# Substitutions in a nanobody modelled against UDP-glucose 4-epimerase

The surface of UDP-glucose 4-epimerase covered by this nanobody combined strand and helix residues with exposed loops, and presented aromatic, aliphatic and acidic side chains. All structures and binding outcomes here came from computation, and none from experiment.

Target sequence: METDDTTTPPRGVLAAAPGLPGETNSRVALTQPALDLLRRLRGQHGPLMFHQSGGCCDGSSPMCYPAGDFITSEADVLLGVFDLDGEALEFWMSREQFEYWKHTHLTVDVVTGRGSGFSVEAPEGKRFLIRSRLMGS

Starting nanobody sequence: EVQLVESGGRLVRTGGSLRLSCAASGSTFSKLAMGWFRQAPGKEREVVALISPRRLLIWHADFVKGRFTISRDNAKNTVYLQMNSLKPEDTAVYYCAAQDLRTGEEYWGQGTQVTVSS

This is the structural model for those sequences.
């Protein structure tokens, strides 16, 4: 299969450590553009986190917040923890959303366009988005 | 249910100052991101400033940077916009807005008129 990945979605370059108990496989990764944007935003806003509360499908957008601005609870699942240059960046998902995504691997990508006005990247005219694939087995 | 009530809009001279307030009713104010938006006649609504629940994100649009300052008092369930060095171009209806970060639900006030005369 020579070029059948000719239209392959951007690859993750940084995988998060698994957040779910008993799991060893990563569930979420960052593309290089997402990693680069997060480094810039961290420099501007301090430690960051992700939370996915909406969207049902590929192309939905996780929200990016300063760590501590969003208080997680039992209604949330920690999907993974990124090591962003030695600092933890947590990826959370609502438990409701996890029922949609529990069999998928997520890759966080970045596109130009309007994001949510309350996500840290939105004032820069950027939007994080999810690229998904079924997990193996 | 979150309800937002703006106050403080009035007529002010160019170069003057004004402070807008937005009182929120609801037990979840400390979980809300807050913002000020404005809409001038014949123009689209635009974001003026944003502030996160714990003030870890504070953002101002370039056209107000250095002149307007958003702040919040979580004990009083109130967000403020301090407006200095006002210009006629700042004339607009100013809206308070909130978003529950967990659900994505947005809430909007009815607006308060700010008019800047020369």
């Amino acid at each position: 299969m020579e070029t059948d990945d000719t239209t392959t979605p951007p690859r993750g370059v940084l995988a998060a450590a698994p957040g779910l108990p008993g799991e060893t496989n990563s569930r979420v990764a960052l593309t290089q553009p997402a990693l680069d944007l997060l480094r810039r935003l961290r420099g501007q806003h301090g430690p960051l986190m992700f939370h996915q509360s909406g969207g049902c499908c590929d192309g939905s957008s996780p929200m990016c917040y300063p760590a501590g601005d969003f208080i997680t609870s039992e209604a949330d699942v920690l999907l993974g923890v990124f090591d962003l240059d030695g600092e933890a960046l947590e990826f959370w998902m609502s438990r409701e959303q996890f029922e949609y995504w529990k069999h998928t691997h997520l890759t966080v990508d970045v596109v130009t366009g309007r994001g949510s006005g309350f996500s840290v990247e939105a004032p820069e005219g950027k939007r994080f988005l999810i690229r998904s694939r079924l997990m193996g087995s | 249910e979150v309800q937002l009530v703006e106050s403080g809009g009035r007529l002010v001279r160019t170069g003057g100052s004004l402070r807008l307030s937005c009182a929120a009713s609801g037990s979840t104010f400390s979980k809300l991101a807050m913002g000020w938006f404005r809409q001038a006649p014949g123009k689209e609504r635009e974001v003026v400033a944003l502030i996160s629940p714990r003030r870890l994100l504070i953002w101002h649009a370039d056209f107000v940077k250095g002149r307007f300052t958003i702040s919040r008092d979580n004990a009083k369930n109130t967000v403020y916009l301090q407006m200095n060095s006002l210009k006629p171009e700042d004339t607009a209806v100013y809206y308070c807005a909130a978003q529950d970060l967990r659900t994505g639900e947005e809430y909007w006030g009815q607006g308060t008129q700010v008019t800047v005369s020369s």

Residues were numbered sequentially along each chain, without an antibody numbering scheme. Initially, the binder's second complementarity-determining region (CDR2) lay mainly around target P66, G68 and D69, while CDR3 reached target Y65, F70, I71 and D76. All three CDRs met target F118. Each variant was built on and compared with the template, meaning the best design at that point. Substitutions always refer to the binder.

## L57F

Binder L57, in CDR2, rested against target H45 and P66. With phenylalanine in its place, the binder's hold was predicted to tighten greatly, and L57F entered the template. The ring kept both contacts and reached target V120 and P123, probably filling a largely nonpolar patch more completely.

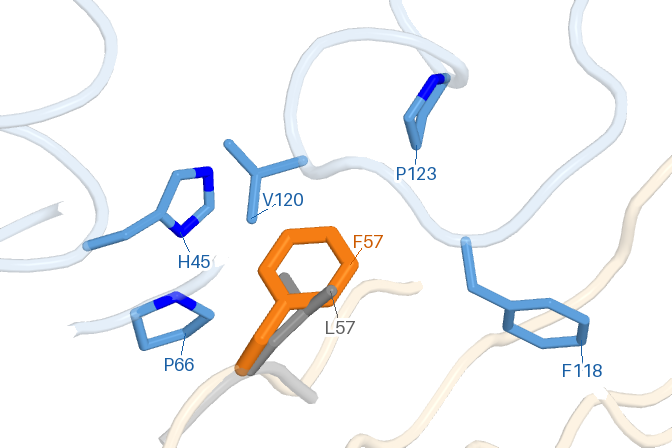
L57F, with the old side chain in gray, the new one in orange, and target H45, P66, F118, V120 and P123 in blue. Each close-up shows one of several predicted models, with close polar atoms joined by dashes; the discussion ignores those that don't recur across predictions.

## Q99Y

Binder Q99, in CDR3, lay against target F118 and hydrogen-bonded to its backbone. The Q99Y complex was computed to be about as tight as that of the template, which was retained. Tyrosine contacted target M63, Y65 and F118 but lacked the hydrogen bond, so the gain and loss may have cancelled.

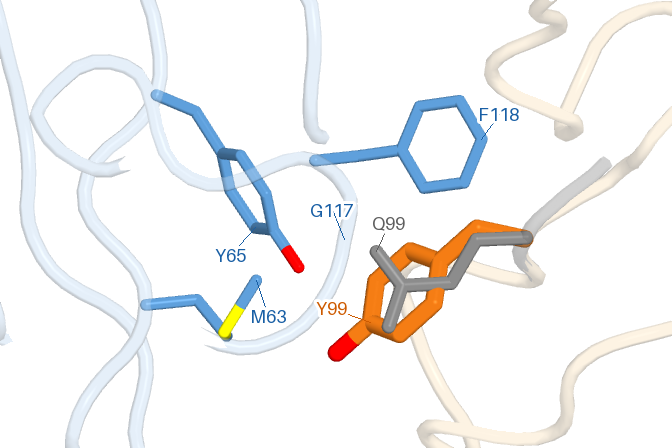
Q99Y beside target M63, Y65, G117 and F118.

## Q99I

Isoleucine replaced the same glutamine, the hydrogen-bond partner of the target F118 backbone. When it was introduced, predicted binding declined sharply. The complex could not be modelled reliably, so no contacts explained the result. A branched aliphatic side chain may have supplied neither glutamine's polar bond nor a ring's compensating surface.

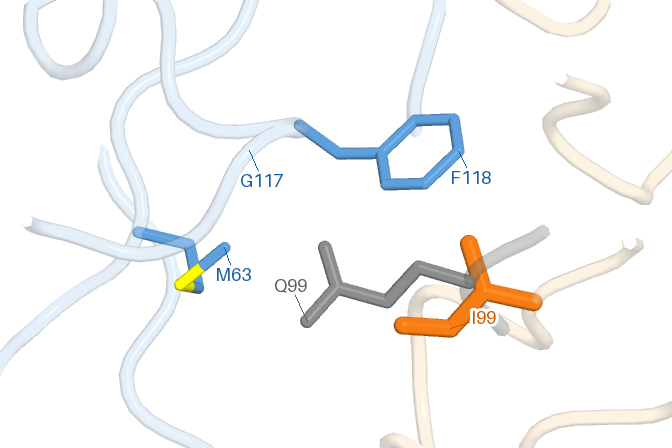
Q99I with target M63, G117 and F118.

## Q99H

Histidine was next placed at position 99, where glutamine met target F118. In the model, this binder was likely tighter than the template, and Q99H was carried forward. H99 contacted target M63, Y65 and F118 and hydrogen-bonded to Y65, while binder E106 gained contact with target F118. Histidine apparently combined ring packing with a polar bond, as no other residue tried here was seen to do.

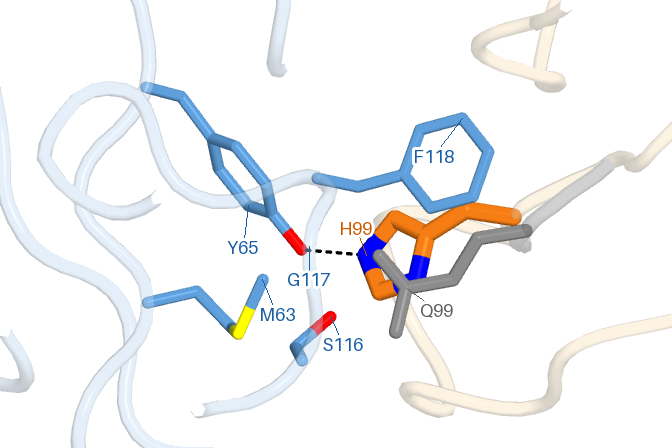
Q99H among target M63, Y65, S116, G117 and F118.

## A97R

Binder A97, at the base of CDR3, touched target F118. Modelled with the target, the A97R variant seemed a weaker binder. Arginine kept that contact and bonded to the backbone of target S116, but binder E106 lost its contact with target F118. The long side chain may have crowded its neighbours.

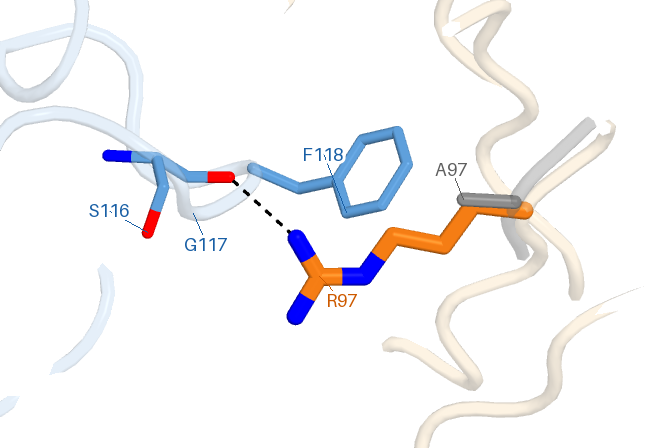
A97R beside target S116, G117 and F118.

## R54K

Binder R54, in CDR2, lay against target D69 and bonded to it through its own backbone. With lysine there, the binder's hold was expected to loosen. K54 had no persistent contact, binder S52 and P53 lost interactions with target D69, and binder L56 left target P66. New contacts arose elsewhere with target G117 and I71, suggesting that the binder had shifted at the expense of CDR2.

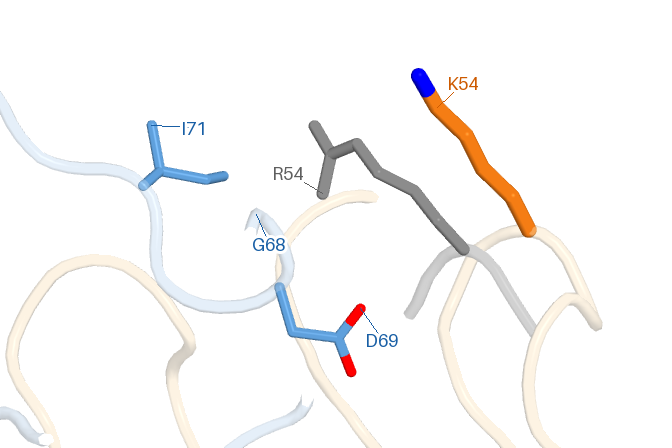
R54K with target G68, D69 and I71.

## G104H

Binder G104, in CDR3, only grazed target S53. The G104H complex was predicted to be tighter, and this variant became the template. Histidine hydrogen-bonded to both the backbone and side chain of target H51 and lay against target Q52, S53 and M63. It probably helped by engaging a partly polar surface beyond the reach of glycine.

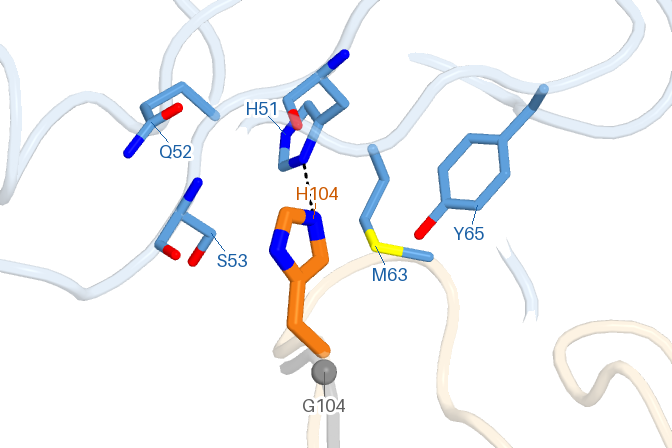
G104H among target H51, Q52, S53, M63 and Y65.

## A33Y

Binder A33, in CDR1, sat against target F118. When tyrosine was introduced, computed binding declined. Y33 touched target Y65 as well as F118, so the contacts alone did not explain the decline. The ring may have been too bulky for a region already occupied by binder H99.

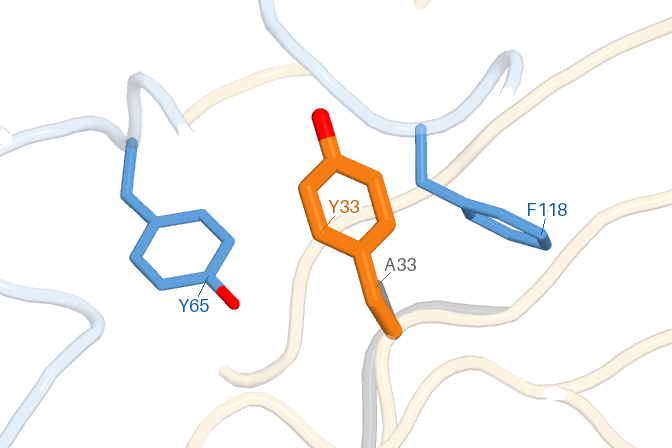
A33Y beside target Y65 and F118.

## T103L

Binder T103, in CDR3, made marginal contact with target S53. The T103L variant was predicted to be roughly on par with the template and was not adopted. Leucine remained equally peripheral, which probably explained the outcome, although binder H104 gained packing against target H51.

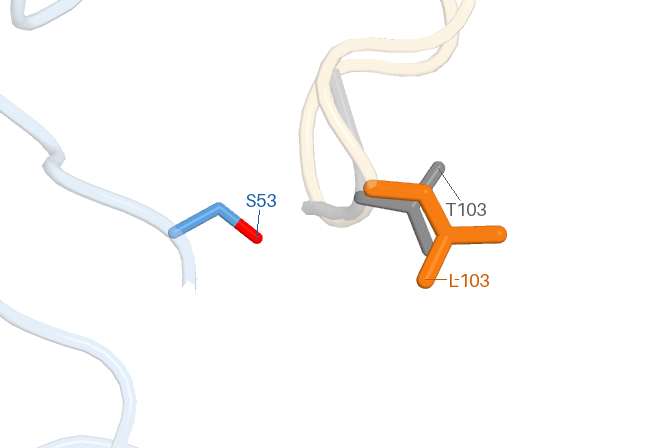
T103L near target S53.

## R54K on the L57F/Q99H/G104H template

In this template, binder R54 contacted target D69 and I71, bonded to the backbone of target G68, and used its own backbone to bond to D69. Modelled here, R54K seemed to make little difference to binding, and arginine was kept. Lysine preserved everything except the I71 contact. The templates for the two R54K variants differed only by G104H, so added anchoring in CDR3 may have made lysine tolerable.

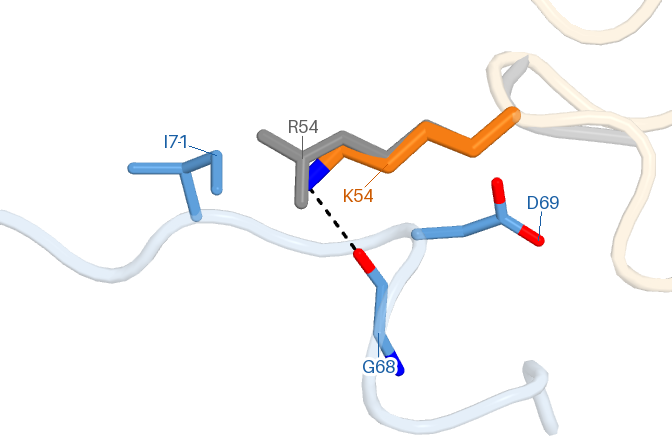
R54K alongside target G68, D69 and I71.

## L56Y

Binder L56, in CDR2, covered target P66, G68 and D69. With tyrosine present, the predicted hold stayed about the same, and the template was unchanged. Y56 covered the same residues, suggesting that its extra bulk found little additional surface.

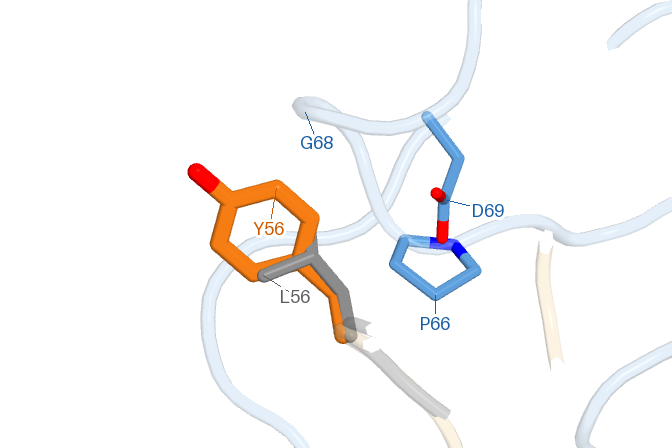
L56Y beside target P66, G68 and D69.

## A98Q

Binder A98, in CDR3, scarcely reached target F118. The A98Q complex was computed to be about as tight as that of the template, so alanine remained. Glutamine made similarly slight contact, consistent with a side chain directed away from the interface.

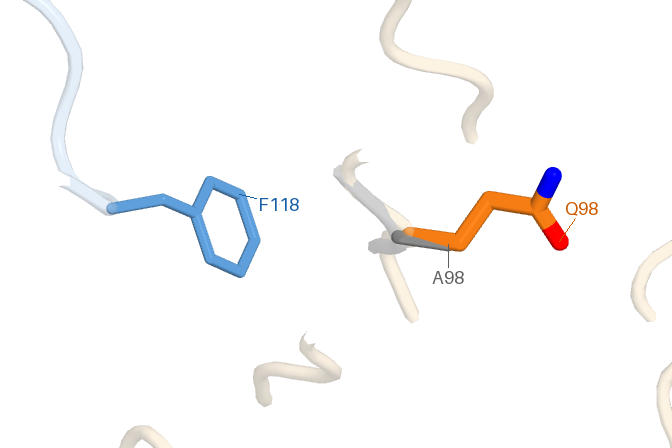
A98Q near target F118.

## L101Y

Binder L101, in CDR3, contacted target Y65, D69 and F70, and its backbone bonded to Y65. When tyrosine was introduced, predicted binding held steady, and leucine was retained. Y101 preserved these interactions, which may have been all that the position required. Added contacts from binder L56 to target D69, and from binder H104 to target H51 and Y65, brought no evident benefit.

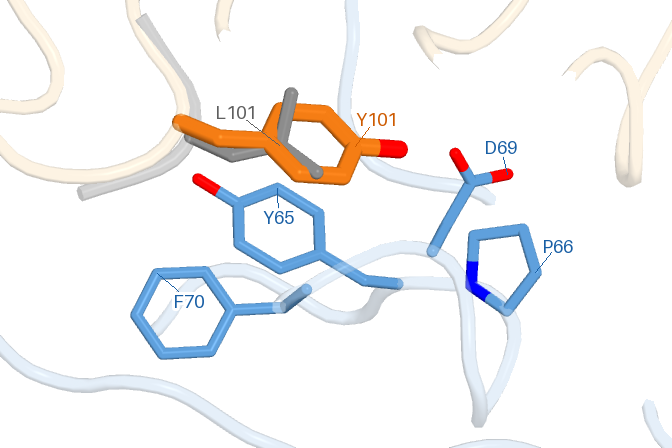
L101Y among target Y65, P66, D69 and F70.

## F57V

Binder F57 lay against target H45, P66 and V120 in this template. By computation, the F57V variant was likely a looser binder. Valine made no lasting contact, and binder S52, P53 and R54 lost interactions with target D69. Binder F37 and W59 newly met target G117 and H45, respectively. Valine was probably too short to seat CDR2, in keeping with the advantage of phenylalanine over leucine.

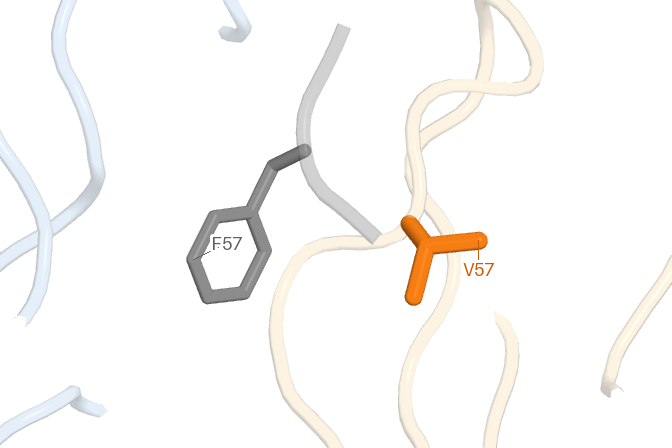
F57V, with the old binder superimposed on the new pose and no target residue near enough to draw.

## H104D

Binder H104 bonded to target H51 and lay against target Q52, S53 and M63. Modelled in the complex, the H104D variant seemed a far weaker binder. Aspartate only brushed target S53 and M63. Binder H99 and L101 also lost interactions with target Y65, as did binder A97 with target F118. A short, charged side chain that is costly to bury apparently could not replace the ring, unsettling much of CDR3.

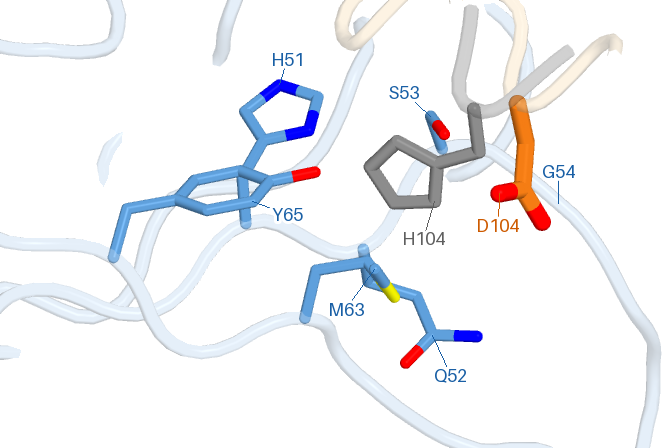
H104D with target H51, Q52, S53, M63 and Y65.

## L56G

Glycine replaced binder L56, which spanned target P66, G68 and D69. With this substitution, the binder's hold was predicted to loosen. G56 had no stable contact, binder P53 left target D69, and binder R54 lost its bonds to target G68 and D69. Among the new encounters elsewhere, binder R45 approached the like-charged target R114. Lost packing and greater flexibility probably let CDR2 slip.

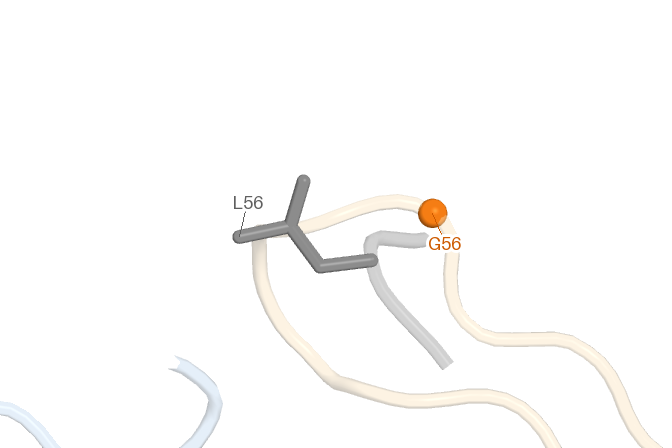
L56G, with the old binder overlaid on the new pose and no target residue within drawing distance.

## L101P

Proline replaced binder L101, which adjoined target Y65, D69 and F70. The resulting complex was computed to be less tight than that of the template. P101 kept the backbone bond to target Y65 and the packing against Y65 and F70, but no longer reached D69. Its shorter reach or constrained backbone may have been responsible, since both leucine and tyrosine were accommodated.

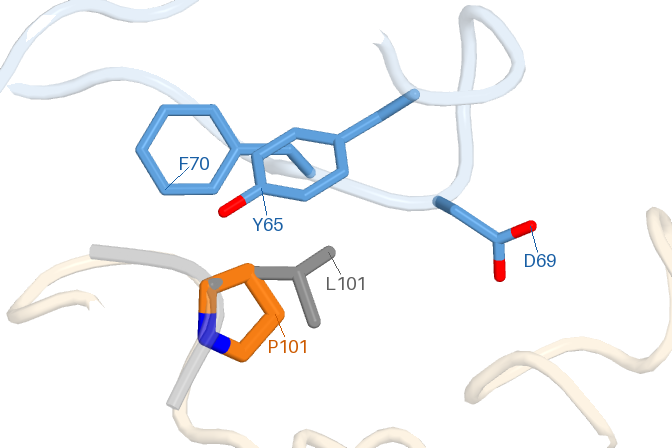
L101P beside target Y65, D69 and F70.

## R54I

Binder R54 engaged target G68, D69 and I71. When isoleucine was introduced, predicted binding fell steeply. I54 held no consistent contact, binder P53 left target D69, and binder L56 left target P66 and G68. New contacts with target H45, G117 and P123 suggested a displaced binder. A branched, nonpolar residue probably suited the surroundings of acidic D69 less well than arginine or even lysine, both long and positively charged.

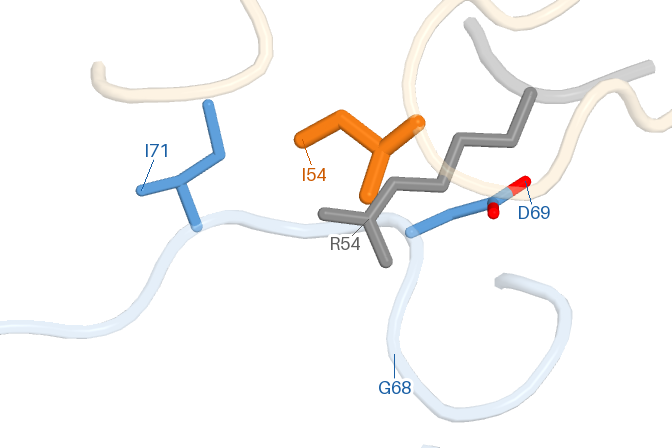
R54I with target G68, D69 and I71.

## L57F/Q99H/G104H

The best design overall carried L57F/Q99H/G104H. Its interface was modelled with confidence, and it was predicted to bind far better than the starting nanobody.

Final sequence: EVQLVESGGRLVRTGGSLRLSCAASGSTFSKLAMGWFRQAPGKEREVVALISPRRLFIWHADFVKGRFTISRDNAKNTVYLQMNSLKPEDTAVYYCAAHDLRTHEEYWGQGTQVTVSS

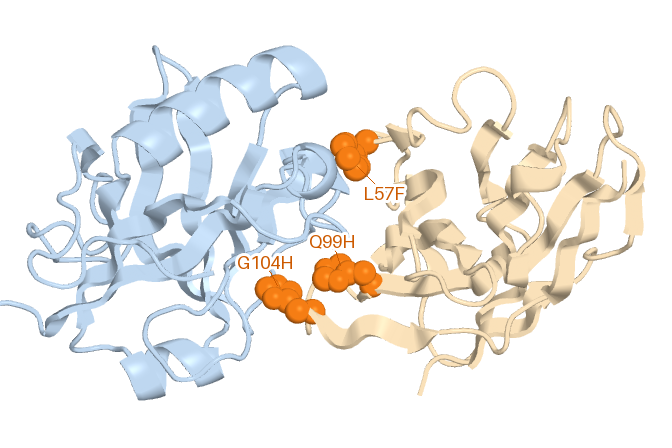
The whole final complex, with the target in pale blue, the binder in pale orange and the L57F/Q99H/G104H side chains as orange spheres.

The predictions favored rings at three binder positions. Position 57 preferred a large hydrophobic ring against target H45, P66 and V120. Positions 99 and 104 preferred histidine, which both packed and hydrogen-bonded, the former around target M63, Y65 and F118 and the latter along target H51 to S53.

Around target D69, the models favored a long, positive side chain at binder position 54, most dependably arginine, and leucine or tyrosine at positions 56 and 101. Binder S52 bonded to target D69 and binder R102 formed a salt bridge with target D76, although neither was varied. Beside target F118, alanine was preferred at binder positions 33 and 97 over the larger residues tried, while changes at the peripheral positions 98 and 103 offered nothing.

The predictions disfavored short side chains at binder positions 56 and 57, proline at 101 and, most strongly, isoleucine at 54 or 99 and aspartate at 104. Extra contacts alone were insufficient: the favored side chains reached more of the target while leaving their neighbours' interactions largely intact.